# Side-chain replacements in a minibinder against AP-4-A phosphorylase

The site on this AP-4-A phosphorylase, from the Microgenomates group, posed a problem of mixed chemistry. Much of it was loop, with prolines, alanines and methionines lying among histidines, scattered charges and exposed backbone. A 68-residue helical minibinder had to cover the nonpolar surface without stranding the polar groups. All structures and binding outcomes here came from prediction, and none was measured.

Target: MHNHAPHNYNCPLCLAIQGIESDATMMKQADIFYRDDLVMAAINSKFIGNNPGHIIVFPVTHYENLYDLPEKEGNRIMNIAKEITLALKEIRKCDGTMILQNNEPASGQHAFHYHLHIFPRFEGDELHANMSDSRVATPEERKPFSSAMKEYFNK

Starting binder: SEEQKKKAEKVVQDAWLIIQQGGDKEKVKEFLQNHLEETGVESLEELLERVKELVEEEAPFYLPFFNF

A model of the two together, with the target as the first chain:
């Protein structure tokens, strides 16, 4: 068995999907800039290194990791990730984009709901060297990033 | 009181939720401090210990976040 979520796991991404928000939920509804019948995308609540405003994409149905992810959701996630990377190129003028996804605690998975991270990358940003340097951003700090993405996806 | 015990339990569960989201130790402490009075627990350190006990029981791989 490769699943690690505790019994009766109160999944924070499911709470966001359900519209539940409190001072214990880090993801706020304002962070969400895309949703369809299969996937949701939001500005990540944590800023990593000197890389503010990166994105997570996740299925609206709860799947803990890649091993559990159905083909249909996986395909939609990658299609939306493509649109998000193109949006980042336009909005952030980044020199590249990086995608990662962690499975199981050994890889750094903290929330037991599949989520794909998408980072804008800049020459000299040294993100790999600073991956462990993170902080919870305030909703106000996240707002410019979510607003820009919402404008891009405004349809 | 029984109401305070229920509130303390919910606050501990909510702190665990913050940890599951990748919240750092400062975010967890801030949350616990903001709710300390309503729990009837005497100190932030006692609430932190209850959270640590819950994490140890439920998902011990998170324990390094507490600098143990």
């Amino acid at each position: 068995m490769h699943n690690h979520a505790p019994h009766n796991y109160n999944c924070p991404l499911c709470l966001a999907i359900q519209g539940i928000e409190s001072d214990a939920t880090m993801m706020k509804q304002a962070d969400i800039f895309y949703r369809d019948d299969l996937v949701m995308a939001a500005i990540n609540s944590k800023f990593i290194g000197n890389n503010p405003g990166h994105i997570i994409v996740f299925p609206v149905t709860h799947y803990e990791n890649l091993y559990d992810l159905p083909e249909k959701e996986g395909n939609r996630i990658m299609n939306i990730a493509k649109e998000i990377t193109l949006a980042l190129k336009e909005i952030r003028k980044c020199d590249g984009t990086m995608i990662l996804q962690n499975n199981e605690p050994a890889s750094g998975q903290h929330a037991f709901h599949y989520h794909l991270h998408i980072f804008p990358r800049f020459e000299g940003d040294e993100l790999h060297a600073n991956m462990s340097d993170s902080r919870v951003a305030t909703p106000e700090e996240r707002k410019p990033f979510s607003s820009a993405m919402k404008e891009y996806f405004n349809k | 009181s029984e109401e305070q015990k229920k509130k303390a339990e919910k606050v501990v569960q909510d702190a665990w939720l913050i940890i599951q989201q990748g919240g750092d130790k400062e975010k967890v402490k801030e949350f616990l401090q903001n709710h300390l009075e309503e729990t009837g627990v005497e100190s932030l350190e006692e609430l932190l210990e209850r959270v640590k006990e819950l994490v140890e029981e439920e998902a011990p791989f998170y324990l390094p976040f507490f600098n143990f």

In the starting model, binder helix 1 lay across target P12, L15 and A24–M26, and the loop after it reached target K46. Helix 2 met target D23 and A24, while helix 4 faced target P105, H110 and F112. Each candidate was built from the incumbent, the best design so far, and compared with it.

## G22D/E58Y

For G22D/E58Y, the model expected binding to fall. Binder loop residue G22 had hydrogen-bonded through its backbone to target K46. Aspartate kept that bond and added a salt bridge to K46 and a hydrogen bond to target H110. At the end of helix 3, Y58 packed against target P6, which glutamate had only grazed. These added contacts did not explain the decline, and the starting design stayed.

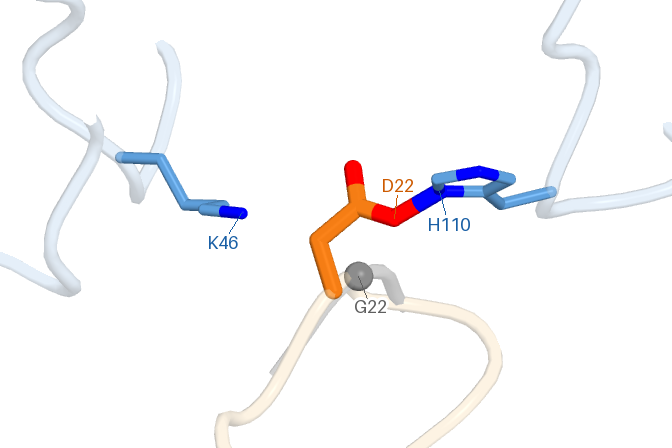
G22D beside target K46 and H110, with the old side chain gray, the new one orange and target residues blue. Here and below, any dashes link polar atoms that lie close in one sampled model; the description keeps to bonds found in a majority of the models.

## I18V/G23N

The binder bearing I18V/G23N underperformed the incumbent in predicted binding. Helix 1 residue I18 had rested on target A24, and binder G23 had only skirted target M26 and V136. The candidate could not be placed reliably and was dropped. Valine may have been too short, or asparagine may have disturbed the loop.

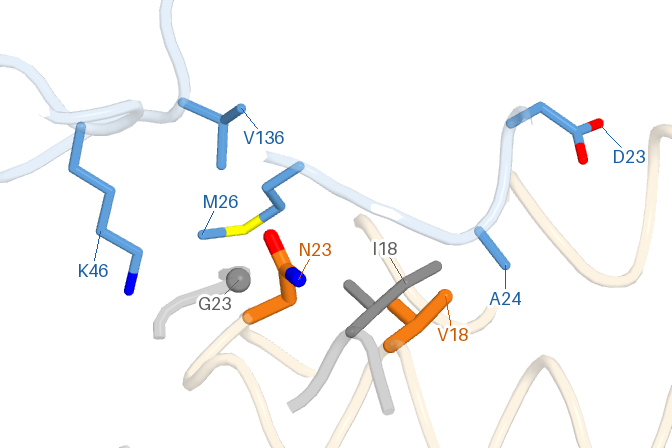
I18V/G23N with target D23, A24, M26, K46 and V136.

## L17V/G23M

For binding to the target, L17V/G23M was predicted to be strongly detrimental. From helix 1, L17 had covered the nonpolar patch of target P12, L15 and A24. Valine has less reach and suits helices less well, but with the loop glycine also replaced and no dependable complex to inspect, the cause remained open. The pair was discarded.

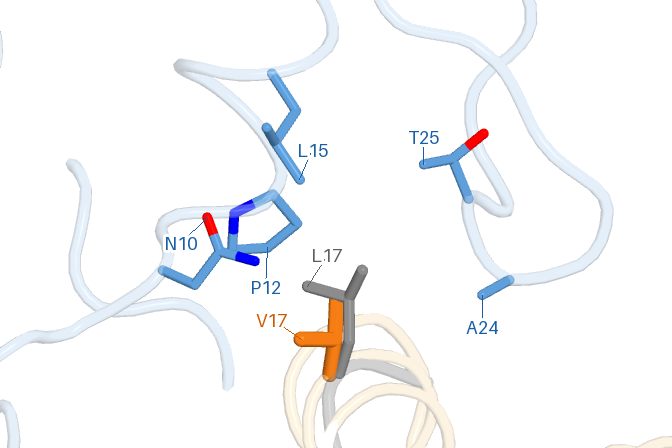
L17V laid onto the earlier design's pose, with target N10, P12, L15, A24 and T25.

## D14F

The computed consequence of D14F was a large loss of binding. Binder D14, in helix 1, had packed against target A24. A nonpolar ring might seem a good partner for alanine, yet the binding geometry became uncertain, perhaps because the ring did not fit. Aspartate stayed.

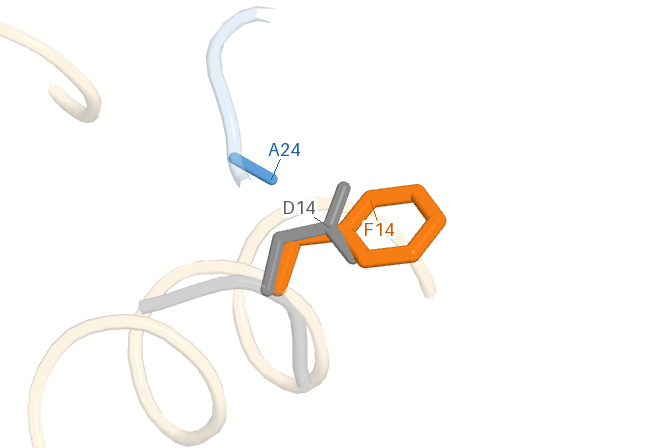
D14F beside target A24.

## F61I

With F61I introduced, predicted affinity fell. Helix 4 residue F61 had lain against target P105 and F112, and the isoleucine candidate gave no trustworthy placement. A side chain branched close to the backbone may have been unable to follow that surface as the ring had. It was not kept.

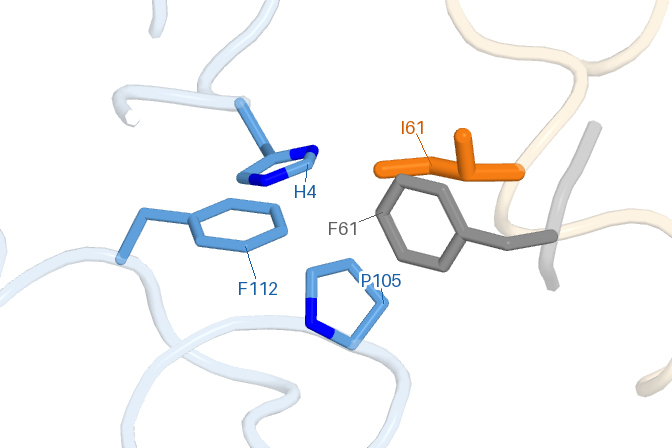
F61I with target H4, P105 and F112.

## F61Y

Through F61Y the binder gained a hydroxyl, and its modelled affinity held steady. Tyrosine preserved the packing on target P105 and F112 and added a hydrogen bond to the backbone of target H4. That bond may have done little more than repay the cost of taking the groups out of water. The incumbent stood.

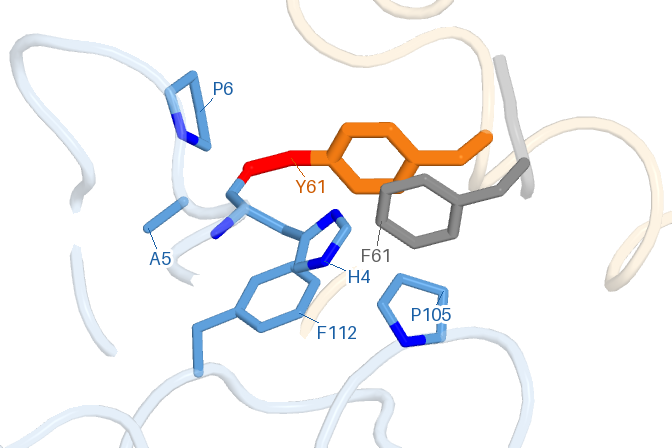
F61Y with target H4, A5, P6, P105 and F112.

## D14L

For D14L, the model expected binding to fall sharply. The contact of binder D14 with target A24 again gave way to an unresolved complex, and the candidate was dropped. Leucine is much nearer aspartate in size than phenylalanine is, so the two results suggested that polarity or charge mattered here, although the contact itself did not show why.

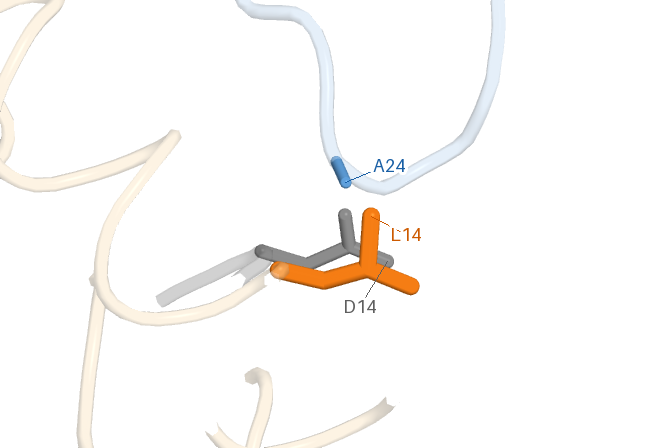
D14L beside target A24.

## I18F/K27N

The binder bearing I18F/K27N performed like the incumbent in the predictions. Binder F18 kept the isoleucine's contact with target A24 and extended to target M26. In helix 2, N27 packed on target V136, which lysine had scarcely reached. The larger ring appeared to fit, but the wider coverage brought no net advantage and was not carried forward.

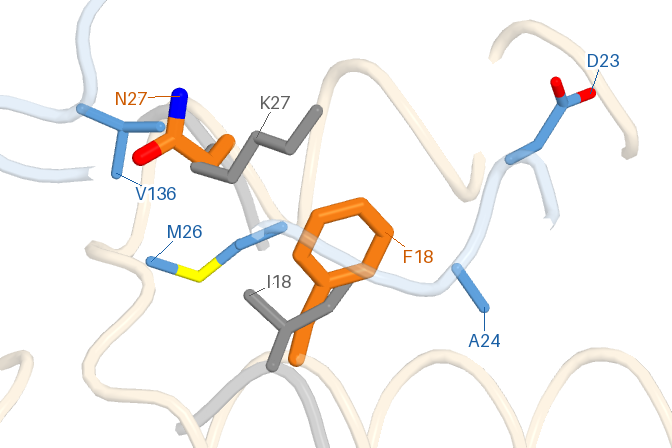
I18F/K27N with target D23, A24, M26 and V136.

## F31L/F61M

For binding to the target, F31L/F61M was computed to be neutral. In helix 2, leucine packed on target D23 and A24 as F31 had. Binder M61 kept target F112 but traded P105 for H4 and P6. Binder W16 also met target P6, while binder D14 came near the like charge of target D23. Neither ring seemed indispensable, but the incumbent remained.

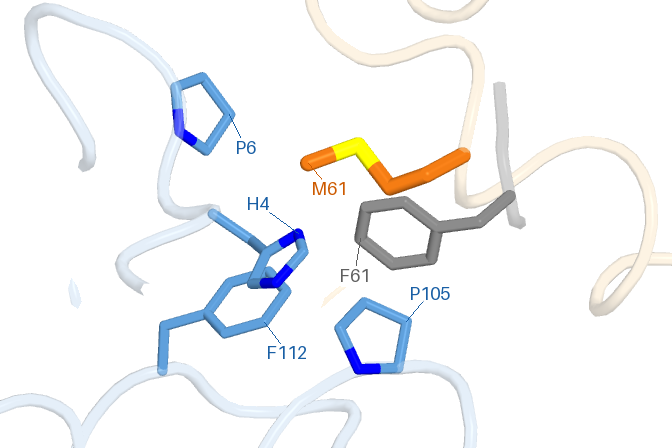
F61M with target H4, P6, P105 and F112.

## F31A

The predicted consequence of F31A was a large loss of binding. Binder F31 had covered target D23 and A24, and with only a methyl group there, no reliable complex emerged. Since leucine had been tolerated, the position probably needed nonpolar bulk, whether to meet the target or to brace the binder's helices. Phenylalanine stayed.

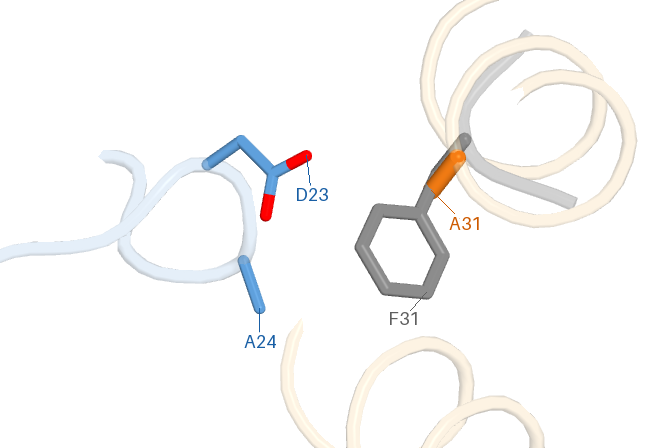
F31A laid onto the earlier design's pose, with target D23 and A24.

## L17F/F61M

With L17F/F61M introduced, predicted affinity rose. Binder F17 retained the leucine's contacts with target P12, L15 and A24 and also reached target N10. M61 had no persistent contact in place of the ring's packing on target P105 and F112, while binder D24 gained a hydrogen bond to the backbone of target V136. Fuller coverage by F17 was a plausible cause, though that replacement was never tested alone. This candidate became the incumbent.

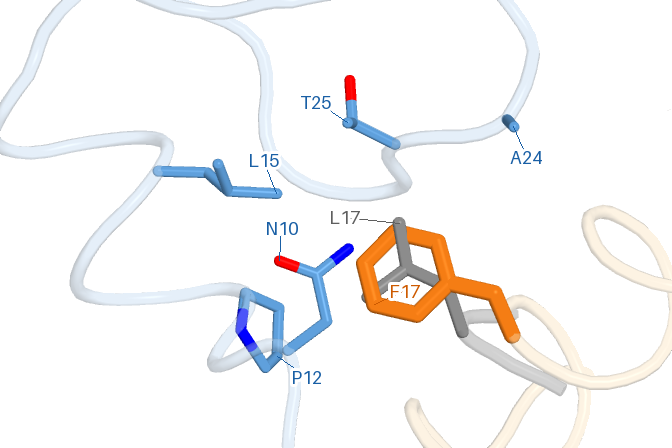
L17F with target N10, P12, L15, A24 and T25.

## P64N/F65Y

Through P64N/F65Y helix 4 became more polar, and modelled affinity rose. Neither position held a consistent target contact before or after in this comparison, so the interface offered no explanation. Removing proline restores a backbone amide hydrogen and might have steadied the helix, but the effects could not be separated. Both replacements were carried forward.

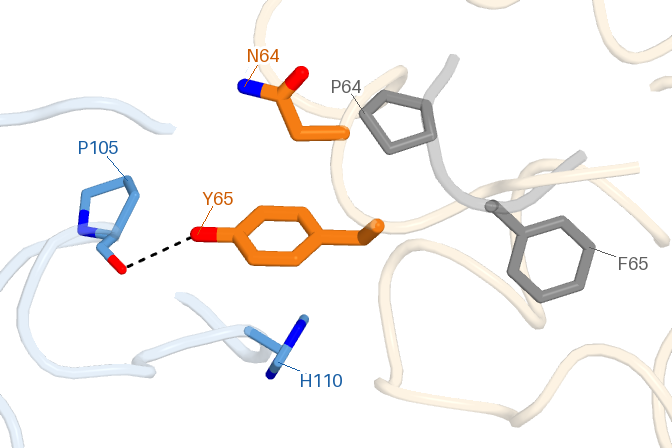
P64N/F65Y with target P105 and H110.

## F17S/Y65T

For F17S/Y65T, the model expected binding to fall steeply. Binder F17 had spread over target N10, P12, L15, A24 and T25, whereas serine only brushed part of that surface. T65 picked up target H110, but binder D24 and K27 lost hold of target V136. Uncovering the nonpolar patch was the likelier cause, though not an isolated one. The pair was rejected.

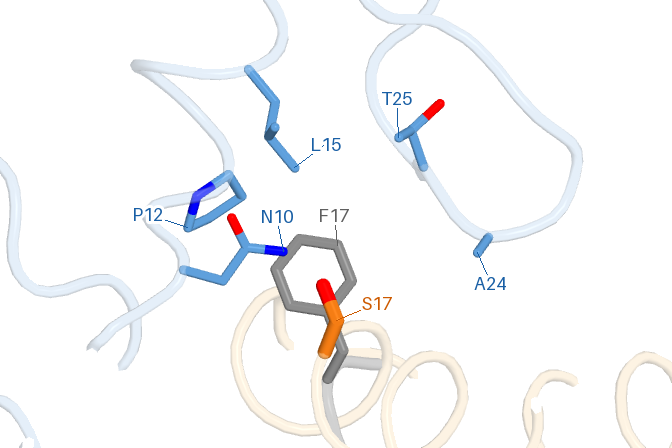
F17S with target N10, P12, L15, A24 and T25.

## K27I/Y62L

The binder bearing K27I/Y62L matched the incumbent in predicted binding. Binder I27 packed on target V136, as lysine had come to do. In helix 4, L62 gave up the tyrosine's hydrogen bond to the target H110 backbone. The binder's D24 bond and M61 packing, both variable between models, also lapsed. Either these contacts contributed little or isoleucine compensated. The incumbent stayed.

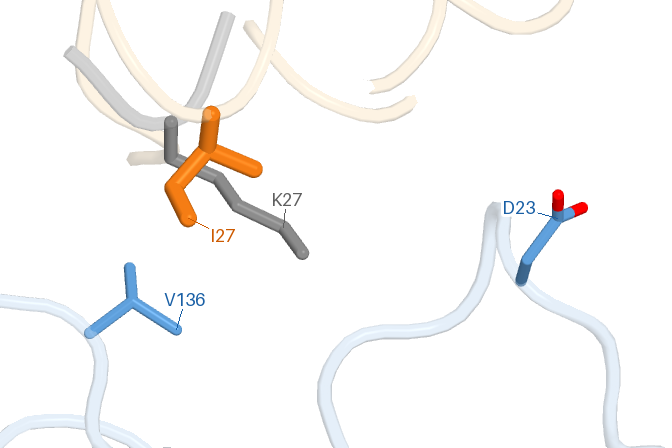
K27I with target D23 and V136.

## Q21K/D24S

For binding to the target, Q21K/D24S was predicted to be severely detrimental. Helix 1 residue Q21 had packed on target P12 and M26 and hydrogen-bonded to the backbone of target A24 and M26. Binder D24 had bonded to the target V136 backbone. The discarded candidate had no credible placement. Lysine cannot both donate and accept hydrogen bonds as an amide does, which may explain the result, though serine could have contributed.

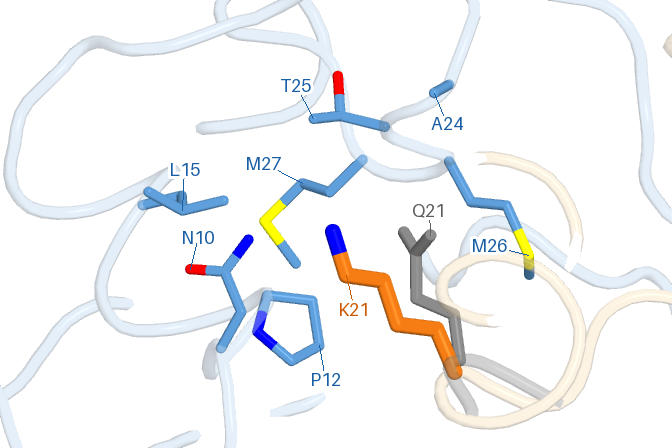
Q21K laid onto the earlier design's pose, with target N10, P12, L15 and A24–M27.

## G22L/G23Y

The computed consequence of G22L/G23Y was a large loss of binding. Binder L22 packed on target M26, K46 and V136 but lacked the glycine's backbone bond to K46. Y23 reached target H110, and binder Y62 met target P6. Meanwhile binder D24, F31 and M61 lost contacts with target V136, A24 and P105, respectively. Bulk in the loop had apparently shifted the binder, and the glycines stayed.

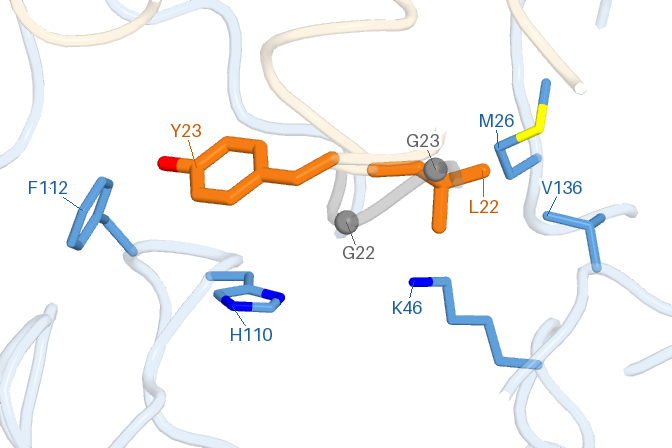
G22L/G23Y with target M26, K46, H110, F112 and V136.

## V12Q

With V12Q introduced, predicted affinity held steady. Neither valine nor glutamine at this helix 1 position made lasting contact with the target, consistent with the lack of effect. Valine was retained.

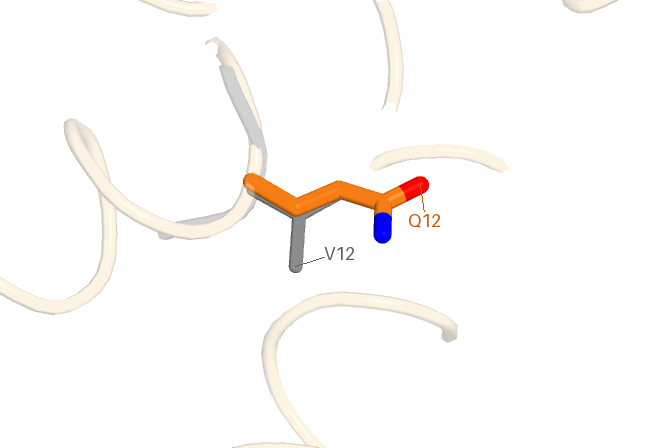
V12Q, with no target residue close enough to be drawn.

## W16F

Through W16F helix 1 received a smaller ring, and modelled affinity rose. Tryptophan had only grazed target P6, and phenylalanine made no stable contact. Binder A59 now packed on P6, while the bond from binder D24 to target V136 disappeared. The smaller ring may have let the neighbouring binder surface settle against the proline. This candidate became the incumbent.

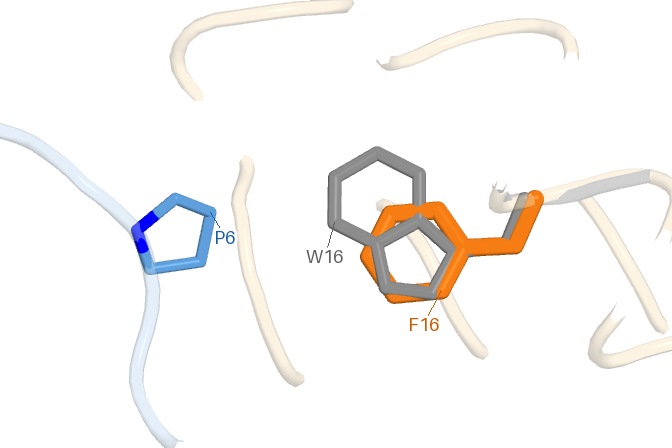
W16F near target P6.

## G22D

For G22D, the model expected binding to fall markedly. Aspartate again kept the backbone bond to target K46 and added a salt bridge to it and a hydrogen bond to target H110. Binder D24 also regained its bond to target V136. This time the loss belonged to G22D alone, and the contacts did not account for it. The loop may have needed a conformation easiest for glycine, or burying the carboxylate may have cost too much. The incumbent stood.

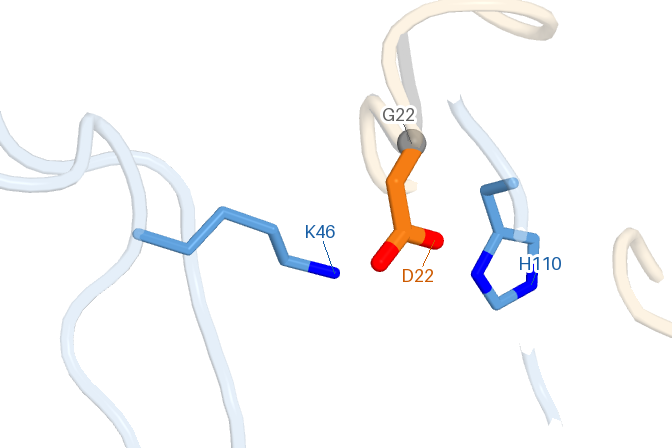
G22D beside target K46 and H110.

## The final design and what the predictions favored

The best design carried W16F/L17F/F61M/P64N/F65Y and was predicted to bind far better than the start, with a confidently modelled interface.

Final binder: SEEQKKKAEKVVQDAFFIIQQGGDKEKVKEFLQNHLEETGVESLEELLERVKELVEEEAPMYLNYFNF

In this model, binder M61 packed on target P6 and F112. Binder Y65 lay against target G108 and H110 and hydrogen-bonded to the P105 backbone, an arrangement not seen when it was introduced.

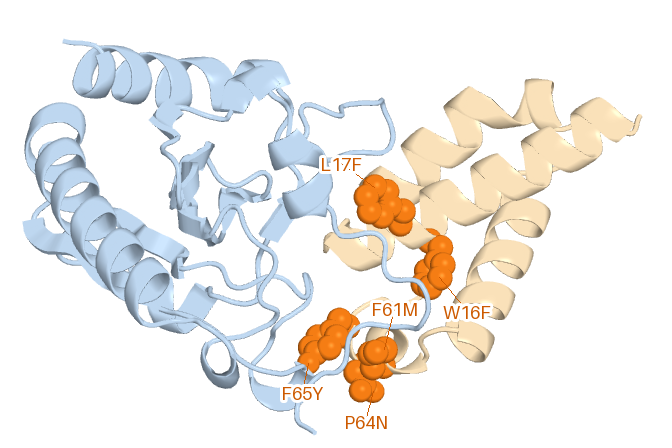
The final complex, with the target pale blue, the binder pale orange and side chains differing from the start as orange spheres.

The predictions favored a large nonpolar side chain at binder position 17, over target P12, L15 and A24, and nonpolar bulk at 31, against target D23 and A24. Around these, they favored keeping aspartate at 14, glutamine at 21 to pair with the target backbone, and glycines at 22 and 23, although the evidence for 21 and 23 came only from paired replacements. Binder Q20 on target Y9 and binder H35 bonded to target D23 were also part of the final interface but were never varied.

Facing target F112, binder position 61 accepted phenylalanine, tyrosine or methionine. Phenylalanine was preferred to tryptophan at 16, and N64 with Y65 was favored as a pair. The computed results argued against small side chains at 17 or 31, large nonpolar ones at 14, isoleucine at 61, and filling the glycine loop, even where that supplied a salt bridge.